The starting design was a 122-residue nanobody modelled against a bacterial cupin domain-containing protein.

Target sequence: MKKNANLYDPSSASLSEEVTETLYVDEWVRIERIISTGQASPEGFWYDQKENEWVCVLEGQGAIQWEDGSTKVLDRGEWVLIPAHVRHRVLSTSATPPCIWLAFFWKC

Starting nanobody: EVQLVESGGGLVQPGRSLTLSCAASGFTVSTSTMGWYRQAPGKQRELVALIKSVIIDYADSVKGRFTISRDNAKNSIYLQMNSLRPEDTALYYCAKAPMPGLFWGEEQYGYWGQGTQVTVSS

Structure prediction before any mutation:
């Protein structure tokens, strides 16, 4: 039962790992909220996804690094579109306040 | 710290079923991306099934025959393999990604078990 769906409510956050909540999923699209508390991708890890991803930061700050070394720091309200198979990693996330991401994924 | 222990492999006749288990420790399976991979002799290791939260995906070659599942209380994942064929013969691995996500590439999984052998032969 989803009576109180508040994207800004960080009560499920964890200090040890990112928490991912699937908000919606069907054959075409997936919507997730992700709460990070300072976690970042391990050295040498790269996301390489079959889906396109639109992701924004609702609270805190997150930084994304691309394979060419370029970075983008996302503050509250900022977003990026990451096309399928574009390799990227989470460079950093804020812990105080937690970084709250909203992500949309869809197939090519 | 992170450990993955596969079990349940063996020798079975074509058309039979087998259930693989992967007991995990050092992390929580319900919040992780996990998968089953297999490697046949002389072949590259390939994804069989993955699970992340409520999301499940399968290799085309096993759809309809294999089912991945999770038991949060036992901190374990399983692979139910039905209608086994000789081409399913392989060393089967349980794997965990270091980050949540949907990953089909083996390089995106940082933790691997030792593998359990499945041999399908008449």
């Amino acid at each position: 039962m989803k009576k109180n769906a508040n994207l800004y409510d960080p009560s499920s956050a964890s200090l040890s790992e990112e928490v991912t909540e699937t908000l919606y999923v069907d054959e075409w699209v997936r919507i997730e909220r992700i709460i990070s508390t300072g976690q970042a991708s391990p050295e040498g890890f790269w996301y390489d996804q079959k889906e396109n991803e639109w992701v924004c930061v609702l609270e805190g700050q997150g930084a994304i690094q691309w394979e060419d070394g370029s970075t983008k720091v996302l503050d509250r309200g900022e977003w990026v579109l990451i096309p399928a198979h574009v390799r990227h990693r989470v460079l950093s996330t804020s812990a105080t306040p937690p970084c709250i991401w909203l992500a949309f994924f869809w197939k090519c | 710290e992170v450990q993955l222990v596969e079990s349940g492999g063996g020798l079975v006749q074509p058309g039979r079923s087998l259930t693989l288990s992967c007991a995990a420790s050092g992390f929580t399976v319900s919040t992780s991306t996990m998968g089953w991979y297999r490697q046949a002799p002389g072949k590259q290791r390939e994804l069989v099934a993955l699970i992340k939260s409520v999301i499940i995906d399968y290799a085309d070659s096993v759809k309809g025959r294999f089912t991945i599942s999770r038991d949060n209380a036992k901190n374990s994942i399983y692979l139910q393999m039905n209608s086994l064929r000789p081409e399913d013969t392989a060393l089967y691995y349980c794997a965990k990604a270091p980050m949540p996500g949907l990953f089909w590439g083996e390089e995106q999984y940082g933790y691997w078990g030792q593998g359990t052998q499945v041999t399908v032969s008449s």

Numbering ran sequentially along each chain, not by an antibody scheme. The binder's CDR2 lay against target strands bearing Thr20, Thr22, Val25, Arg30 and Glu32. Its CDR3 covered the target loop around Pro42, Phe45, Tyr47 and Lys50, while Thr31 in CDR1 hydrogen-bonded to target Glu17. All structures and changes in binding were computed, not measured.

Candidate 1 combined K52Q, M99K and W104N. Binder Lys52 had touched target Thr20 and formed a salt bridge with Glu32, close to the like-charged Arg30. Binder Met99 had nestled among target Ala40, Ser41, Pro42, Phe45 and Tyr47, and Trp104 had leaned on target Lys50. The mutations left the nanobody a much weaker binder in the prediction. No reliable pose emerged. Putting a charge into the largely nonpolar site of Met99 was a plausible cause, though not one separable from the other changes.

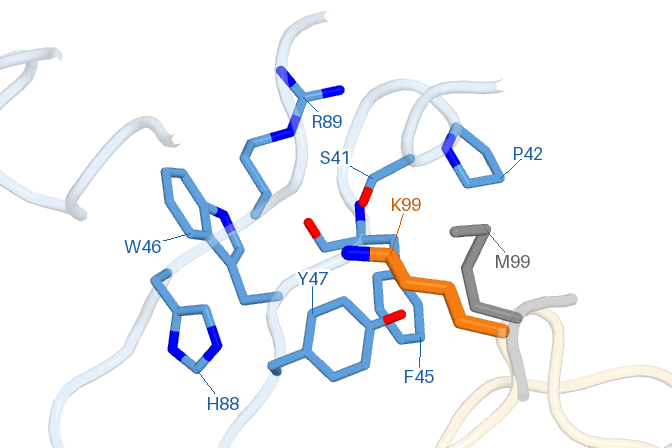
M99K laid onto the parent's pose near target Pro42, Phe45 and Tyr47, with the old side chain gray, the new one orange and target residues blue. Here and below, any dashes link polar atoms that lie close in one sampled model; the description keeps to bonds found in a majority of the models.

Candidate 2 carried S53G, M99T and L102W. Binder Ser53 had grazed target Thr22, Met99 had sat against the target loop, and Leu102 had rested on target Arg30. As a result of these mutations, much predicted affinity was lost. The binder could not be placed with confidence. Threonine may have been too short to stand in for methionine, but either of the other mutations could have contributed.

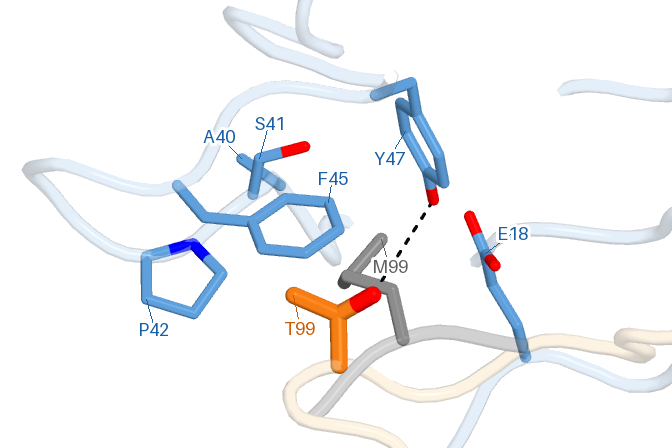
M99T beside target Ala40, Pro42, Phe45 and Tyr47.

Candidate 3 made M99I alone, at the binder residue that contacted target Pro42, Phase45 and their neighbours. This was predicted to hurt binding badly, and no dependable pose was found. Since isoleucine is also hydrophobic, the site seemed to select for shape, perhaps needing the reach and flexibility of unbranched methionine.

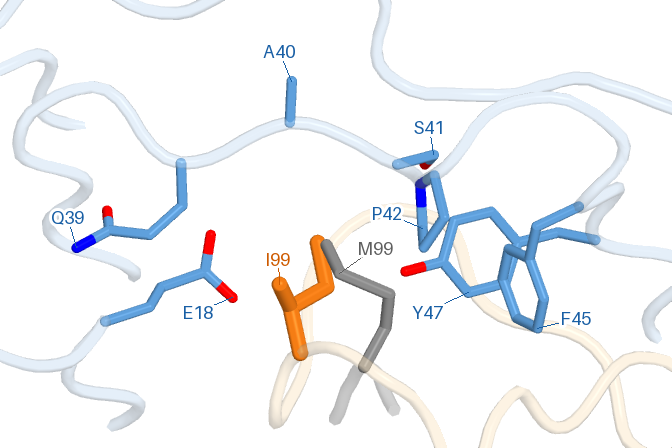
M99I beside target Ser41, Pro42, Phase45 and Tyr47.

Candidate 4 introduced K52Y in CDR2, replacing the lysine that lay on target Thr20 and paired with Glu32 near Arg30. Predicted affinity improved over the parent sequence, and K52Y was carried forward. Tyr52 packed against target Glu32 and hydrogen-bonded to it, while binder Ser53 gained a hydrogen bond to target Thr22. The neutral ring probably preserved a polar link to the glutamate without repelling the nearby arginine.

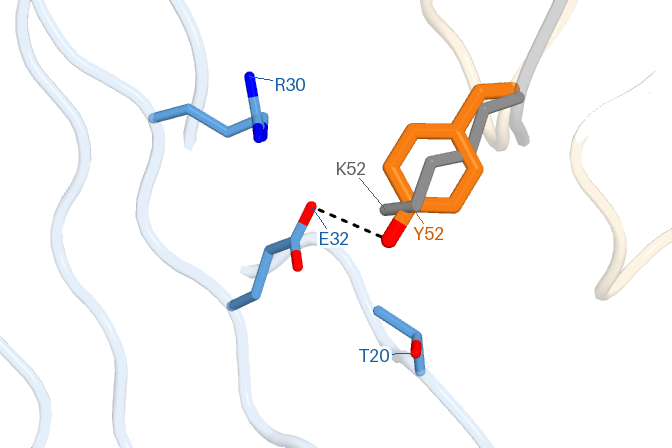
K52Y with target Thr20, Arg30 and Glu32.

Candidate 5 paired P98L with W104E in CDR3. Pro98 had contacted target Pro42 and Phe45, and Trp104 had lain against target Lys50. The pair probably improved binding, going by the model, and both joined the parent sequence. Leu98 rested on target Phe45, and Glu104 kept the contact with target Lys50 while adding a salt bridge. Binder Asp57 also paired with that lysine, Phe103 reached target Gln49 and Gln108 met target Phe45, although Met99 lost target Ser41. Better charge matching and leucine's fit on the aromatic ring were both reasonable explanations.

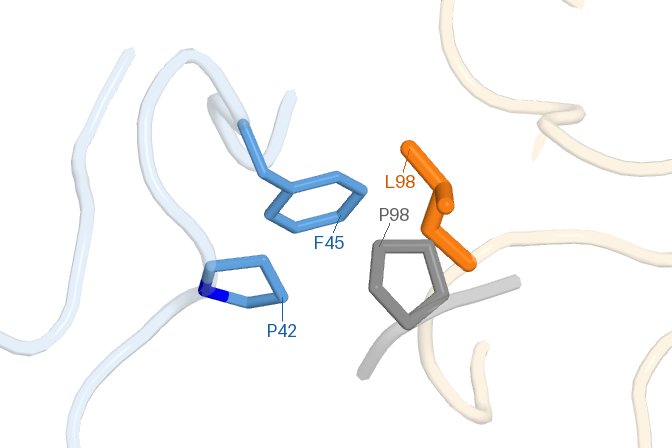
P98L with target Pro42 and Phe45.

Candidate 6 carried L102I and E104R. In the parent, binder Leu102 now lay against target Glu51, and Glu104 held its salt bridge to target Lys50. The mutations left a far weaker predicted binder, with no trustworthy pose. The charge reversal would have set arginine against lysine, a likely penalty, although the effect of the isoleucine was not isolated.

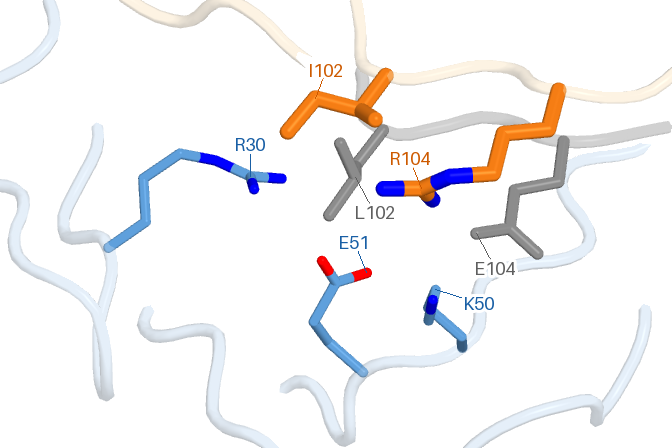
L102I and E104R with target Arg30, Lys50 and Glu51.

Candidate 7 combined S53N, L102R and Q108Y. Binder Ser53 had hydrogen-bonded to target Thr22, and Leu102 had touched target Glu51. Binder Gln108 had contacted target Phe45 and bonded to the backbone of Trp46 and Asp48. With these mutations, computed affinity was gained, and all three entered the parent sequence.

Asn53 hydrogen-bonded to target Thr20 and Thr22, and to the Thr20 backbone as well. Nearby, binder Tyr52 gained packing and a hydrogen bond with target Thr20, and Val54 settled on target Thr22. Tyr108 retained the contacts with target Phe45 and the Asp48 backbone, while Arg102 lay against target Arg30 despite their like charges. Binder Asp57, Met99 and Phe103 lost their respective contacts with target Lys50, Tyr47 and Gln49. The richer bonding along the strand may have outweighed these costs, but no single mutation could be credited.

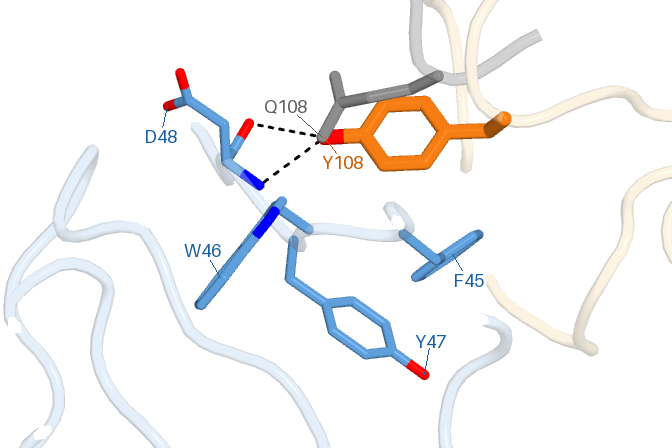
Q108Y with target Phe45, Trp46, Tyr47 and Asp48.

Candidate 8 made K96S in CDR3, where the lysine had formed a salt bridge with target Glu17. In the model, this hurt binding severely. Ser96 made no lasting contact with the target, suggesting that a long, positively charged side chain was needed to reach the acidic loop.

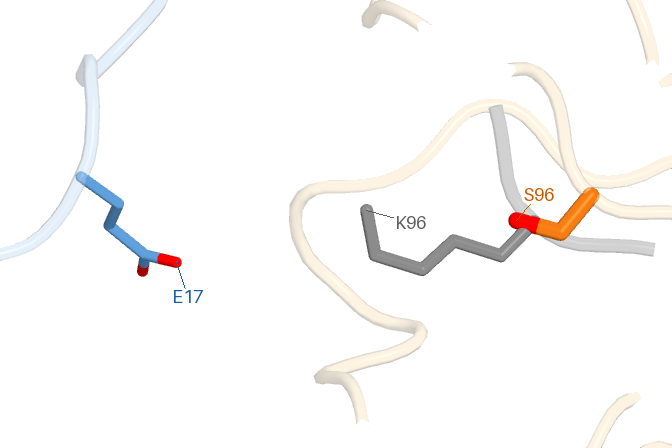
K96S with target Glu17.

Candidate 9 restored two starting residues through N53S and L98P. Binder Asn53 had bonded to target Thr20 and Thr22, and Leu98 had rested on target Phe45. Predicted affinity diminished sharply versus the parent sequence. Ser53 kept only the bond to target Thr22, while Pro98 touched target Pro42 and Phe45. Binder Met99 regained target Ser41, but Lys96 lost its salt bridge to target Glu17. The added packing apparently could not make up for the missing polar contacts.

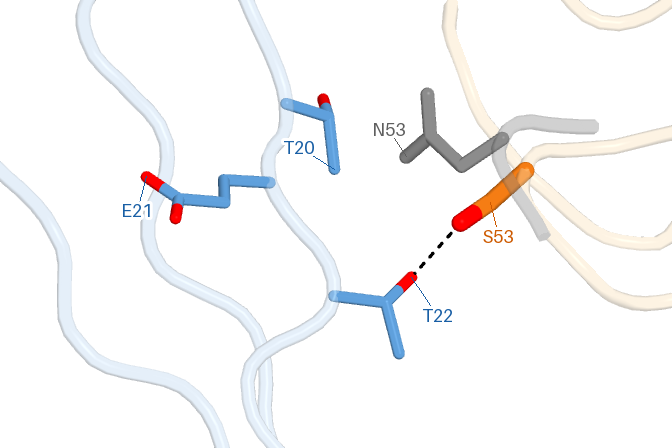
N53S with target Thr20, Glu21 and Thr22.

Candidate 10 paired S32R in CDR1 with P100E in CDR3. Binder Ser32 had only brushed target Glu17, and Pro100 had lain against target Glu18. By the prediction, the pair probably impaired binding. Arg32 packed against target Glu17 and formed a salt bridge with it, while binder Lys96 lost its own and Met99 picked up target Ser41. Glu100 also sat near target Glu17, so the binder seemed to have traded one salt bridge for another while adding repulsion.

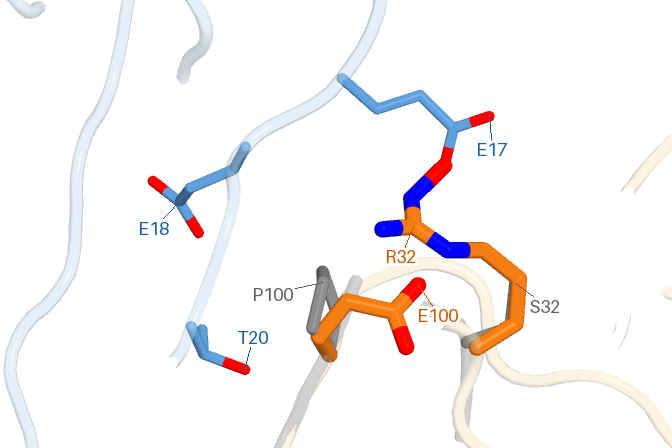
P100E and S32R with target Glu17, Glu18 and Thr20.

Candidate 11 made N53A alone, at the CDR2 residue that bonded to target Thr20 and Thr22. It left the nanobody a much weaker binder as modelled. Ala53 scarcely reached target Thr22, and binder Lys96 lost target Glu17, although Arg102 gained a salt bridge to target Glu51. A methyl side chain cannot form hydrogen bonds, so the result supported an anchoring role for asparagine.

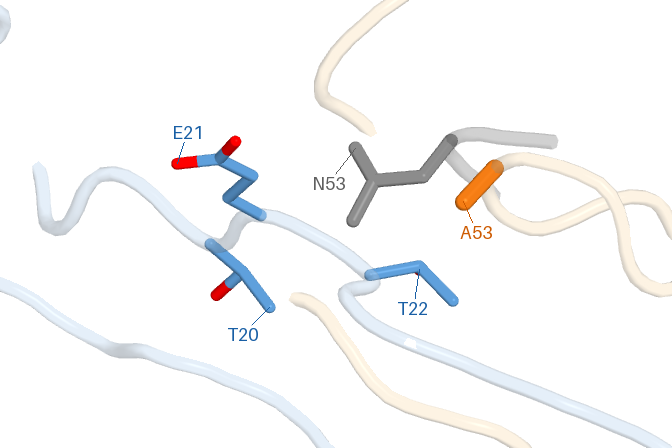
N53A with target Thr20, Glu21 and Thr22.

Candidate 12 carried I55S, M99W and P100K. Binder Ile55 had packed against target Val25 and Arg30, Met99 against target Glu18, Pro42 and Phe45, and Pro100 against target Glu18. As a result of the three mutations, a great deal of predicted affinity was lost. No convincing pose remained to show why. Tryptophan may have been too bulky, serine too small and polar, or lysine too flexible to replace proline.

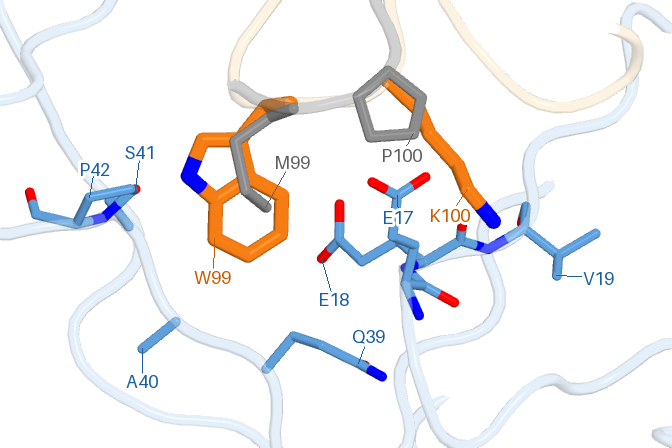
M99W and P100K laid onto the parent's pose near target Glu17, Glu18, Ala40 and Pro42.

Candidate 13 combined Y52E and L98Q. Binder Tyr52 had packed against and hydrogen-bonded to target Thr20 and Glu32, and Leu98 had touched target Phase45. This pair was expected to hurt binding greatly, and the binder's placement became uncertain. Glutamate would have faced the negative target Glu32, and glutamine would have offered target Phase45 a more polar partner, so either could have been responsible.

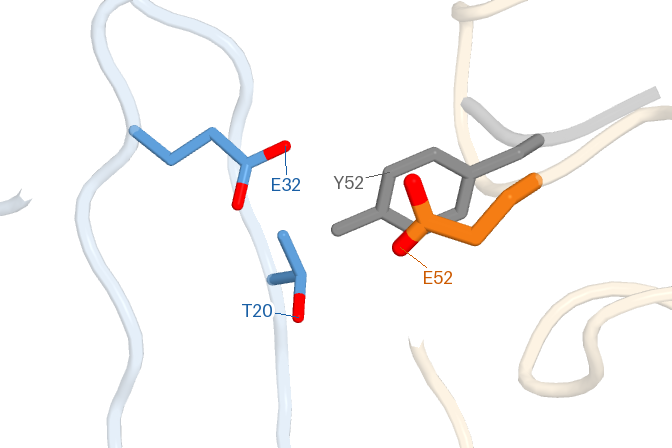
Y52E with target Thr20 and Glu32.

Candidate 14 introduced N53L, L98D and Y108M. Binder Asn53 had bonded to target Thr20 and Thr22. Leu98 and Tyr108 had both contacted target Phase45, with the tyrosine also bonding to the backbone of target Asp48. Computed affinity fell far below that of the parent sequence, and no pose was reliable. Leucine at a hydrogen-bonding site and aspartate against an aromatic ring both looked mismatched, and losing the tyrosine may have added to the cost.

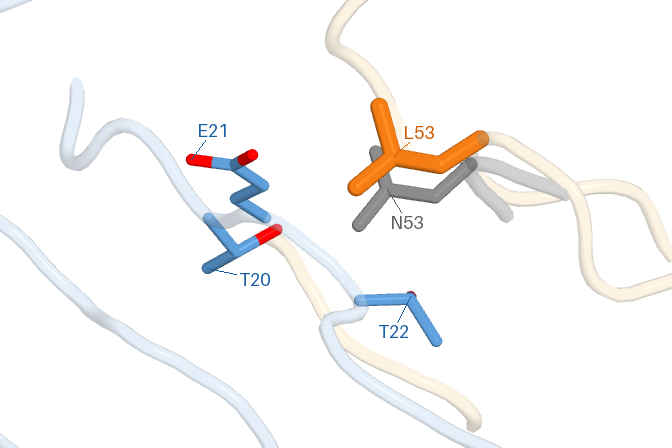
N53L laid onto the parent's pose near target Thr20, Glu21 and Thr22.

Candidate 15 carried Y52H and Y108D. Binder Tyr52 had engaged target Thr20 and Glu32, and Tyr108 had engaged target Phase45 and Asp48. The mutations probably impaired binding, by a large predicted margin. The model gave no settled arrangement. Histidine may have lacked tyrosine's reach, while aspartate would have brought negative charge near target Asp48.

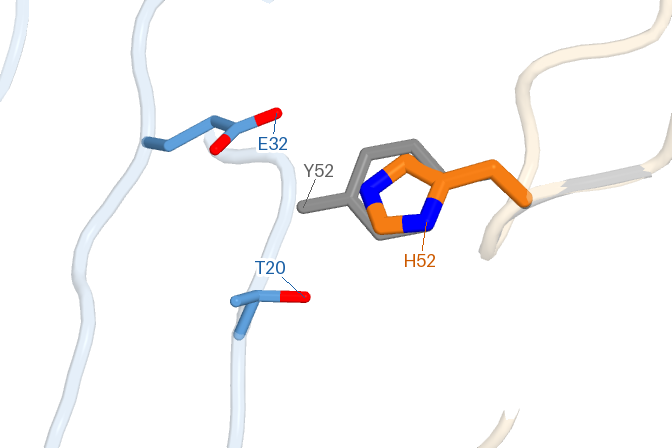
Y52H laid onto the parent's pose near target Thr20 and Glu32.

Candidate 16 paired P100G with R102Y. Binder Pro100 had rested on target Glu18, and Arg102 on the like-charged target Arg30. The pair left a far weaker predicted binder. Tyr102 still contacted target Arg30, now without repulsion, but Gly100 only skimmed target Glu18, Thr20 and Tyr47. Binder Tyr52 and Asn53 each lost a hydrogen bond to target Thr20, and Lys96 lost target Glu17. In exchange, binder Thr31 bonded to that glutamate and Met99 touched target Ser41. Glycine may have loosened CDR3, though it was not tested alone.

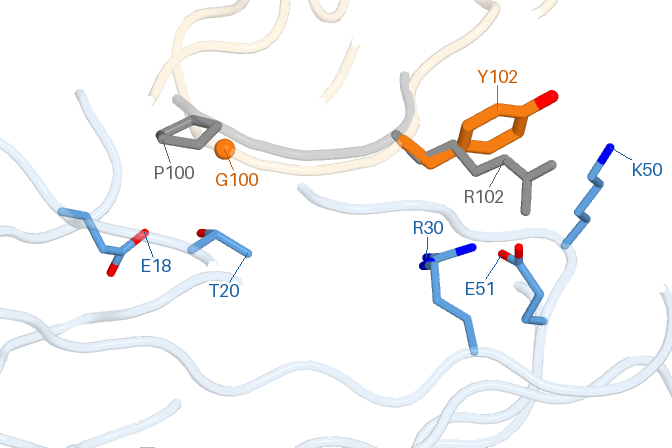
R102Y and P100G with target Glu18, Thr20, Arg30 and Glu51.

Candidate 17 combined Y52W and Y108F. Binder Tyr52 had hydrogen-bonded to target Thr20 and Glu32, while Tyr108 had touched target Phase45 and bonded to the Asp48 backbone. With these mutations, much of the predicted affinity was lost, and no credible pose emerged. Both positions stayed aromatic, so the missing hydroxyl groups or the bulk of tryptophan were the likely causes.

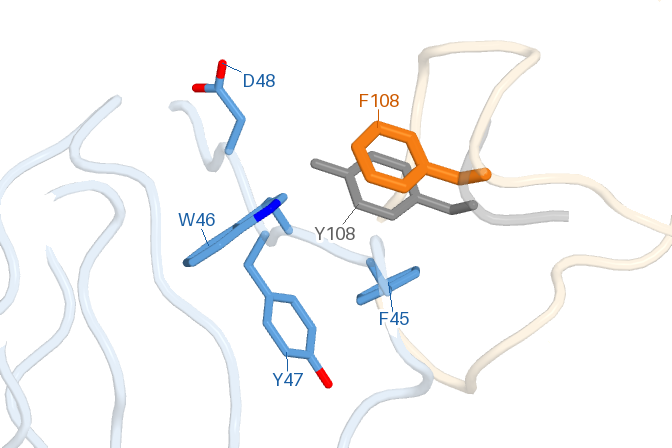
Y108F with target Phase45, Trp46, Tyr47 and Asp48.

The best design overall was candidate 7, carrying K52Y, S53N, P98L, L102R, W104E and Q108Y. It was predicted to bind far better than the starting design, with moderate confidence in the modelled interface.

Final nanobody: EVQLVESGGGLVQPGRSLTLSCAASGFTVSTSTMGWYRQAPGKQRELVALIYNVIIDYADSVKGRFTISRDNAKNSIYLQMNSLRPEDTALYYCAKALMPGRFEGEEYYGYWGQGTQVTVSS

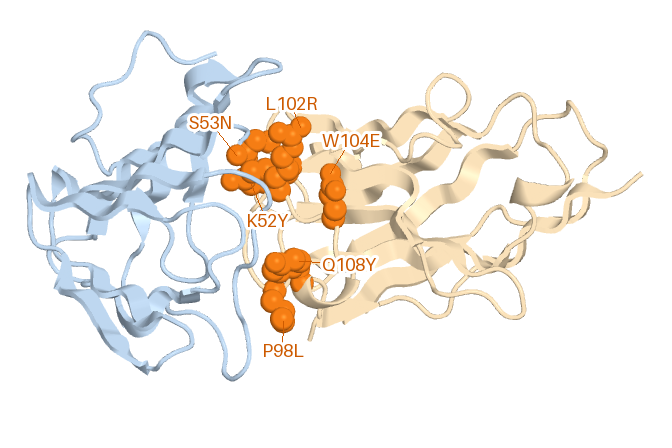
The whole final complex, with the target pale blue, the binder pale orange and side chains that differ from the start as orange spheres.

Along the target's strands, the predictions favored neutral hydrogen-bonding residues in CDR2: Tyr52 for target Thr20 and Glu32, and Asn53 for target Thr20 and Thr22, with binder Val54 and Ile55 packing alongside. Around target Phase45 they favored hydrophobic and aromatic side chains, supplied by binder Leu98, Met99, Phe103 and Tyr108. They also favored opposite charges, with binder Lys96 facing target Glu17 and binder Glu104 facing target Lys50. Single mutations supported the choices at binder positions 52, 53, 96 and 99, while the rest depended on combined mutations or contacts alone.

The predictions argued against replacing binder Met99, even with isoleucine, or shortening Asn53 or Lys96. Less directly, they disfavored polar residues at binder position 98, replacing Pro100 or either interface tyrosine, and placing like charges beside target Glu17, Glu32 or Lys50, although an arginine beside target Arg30 was tolerated.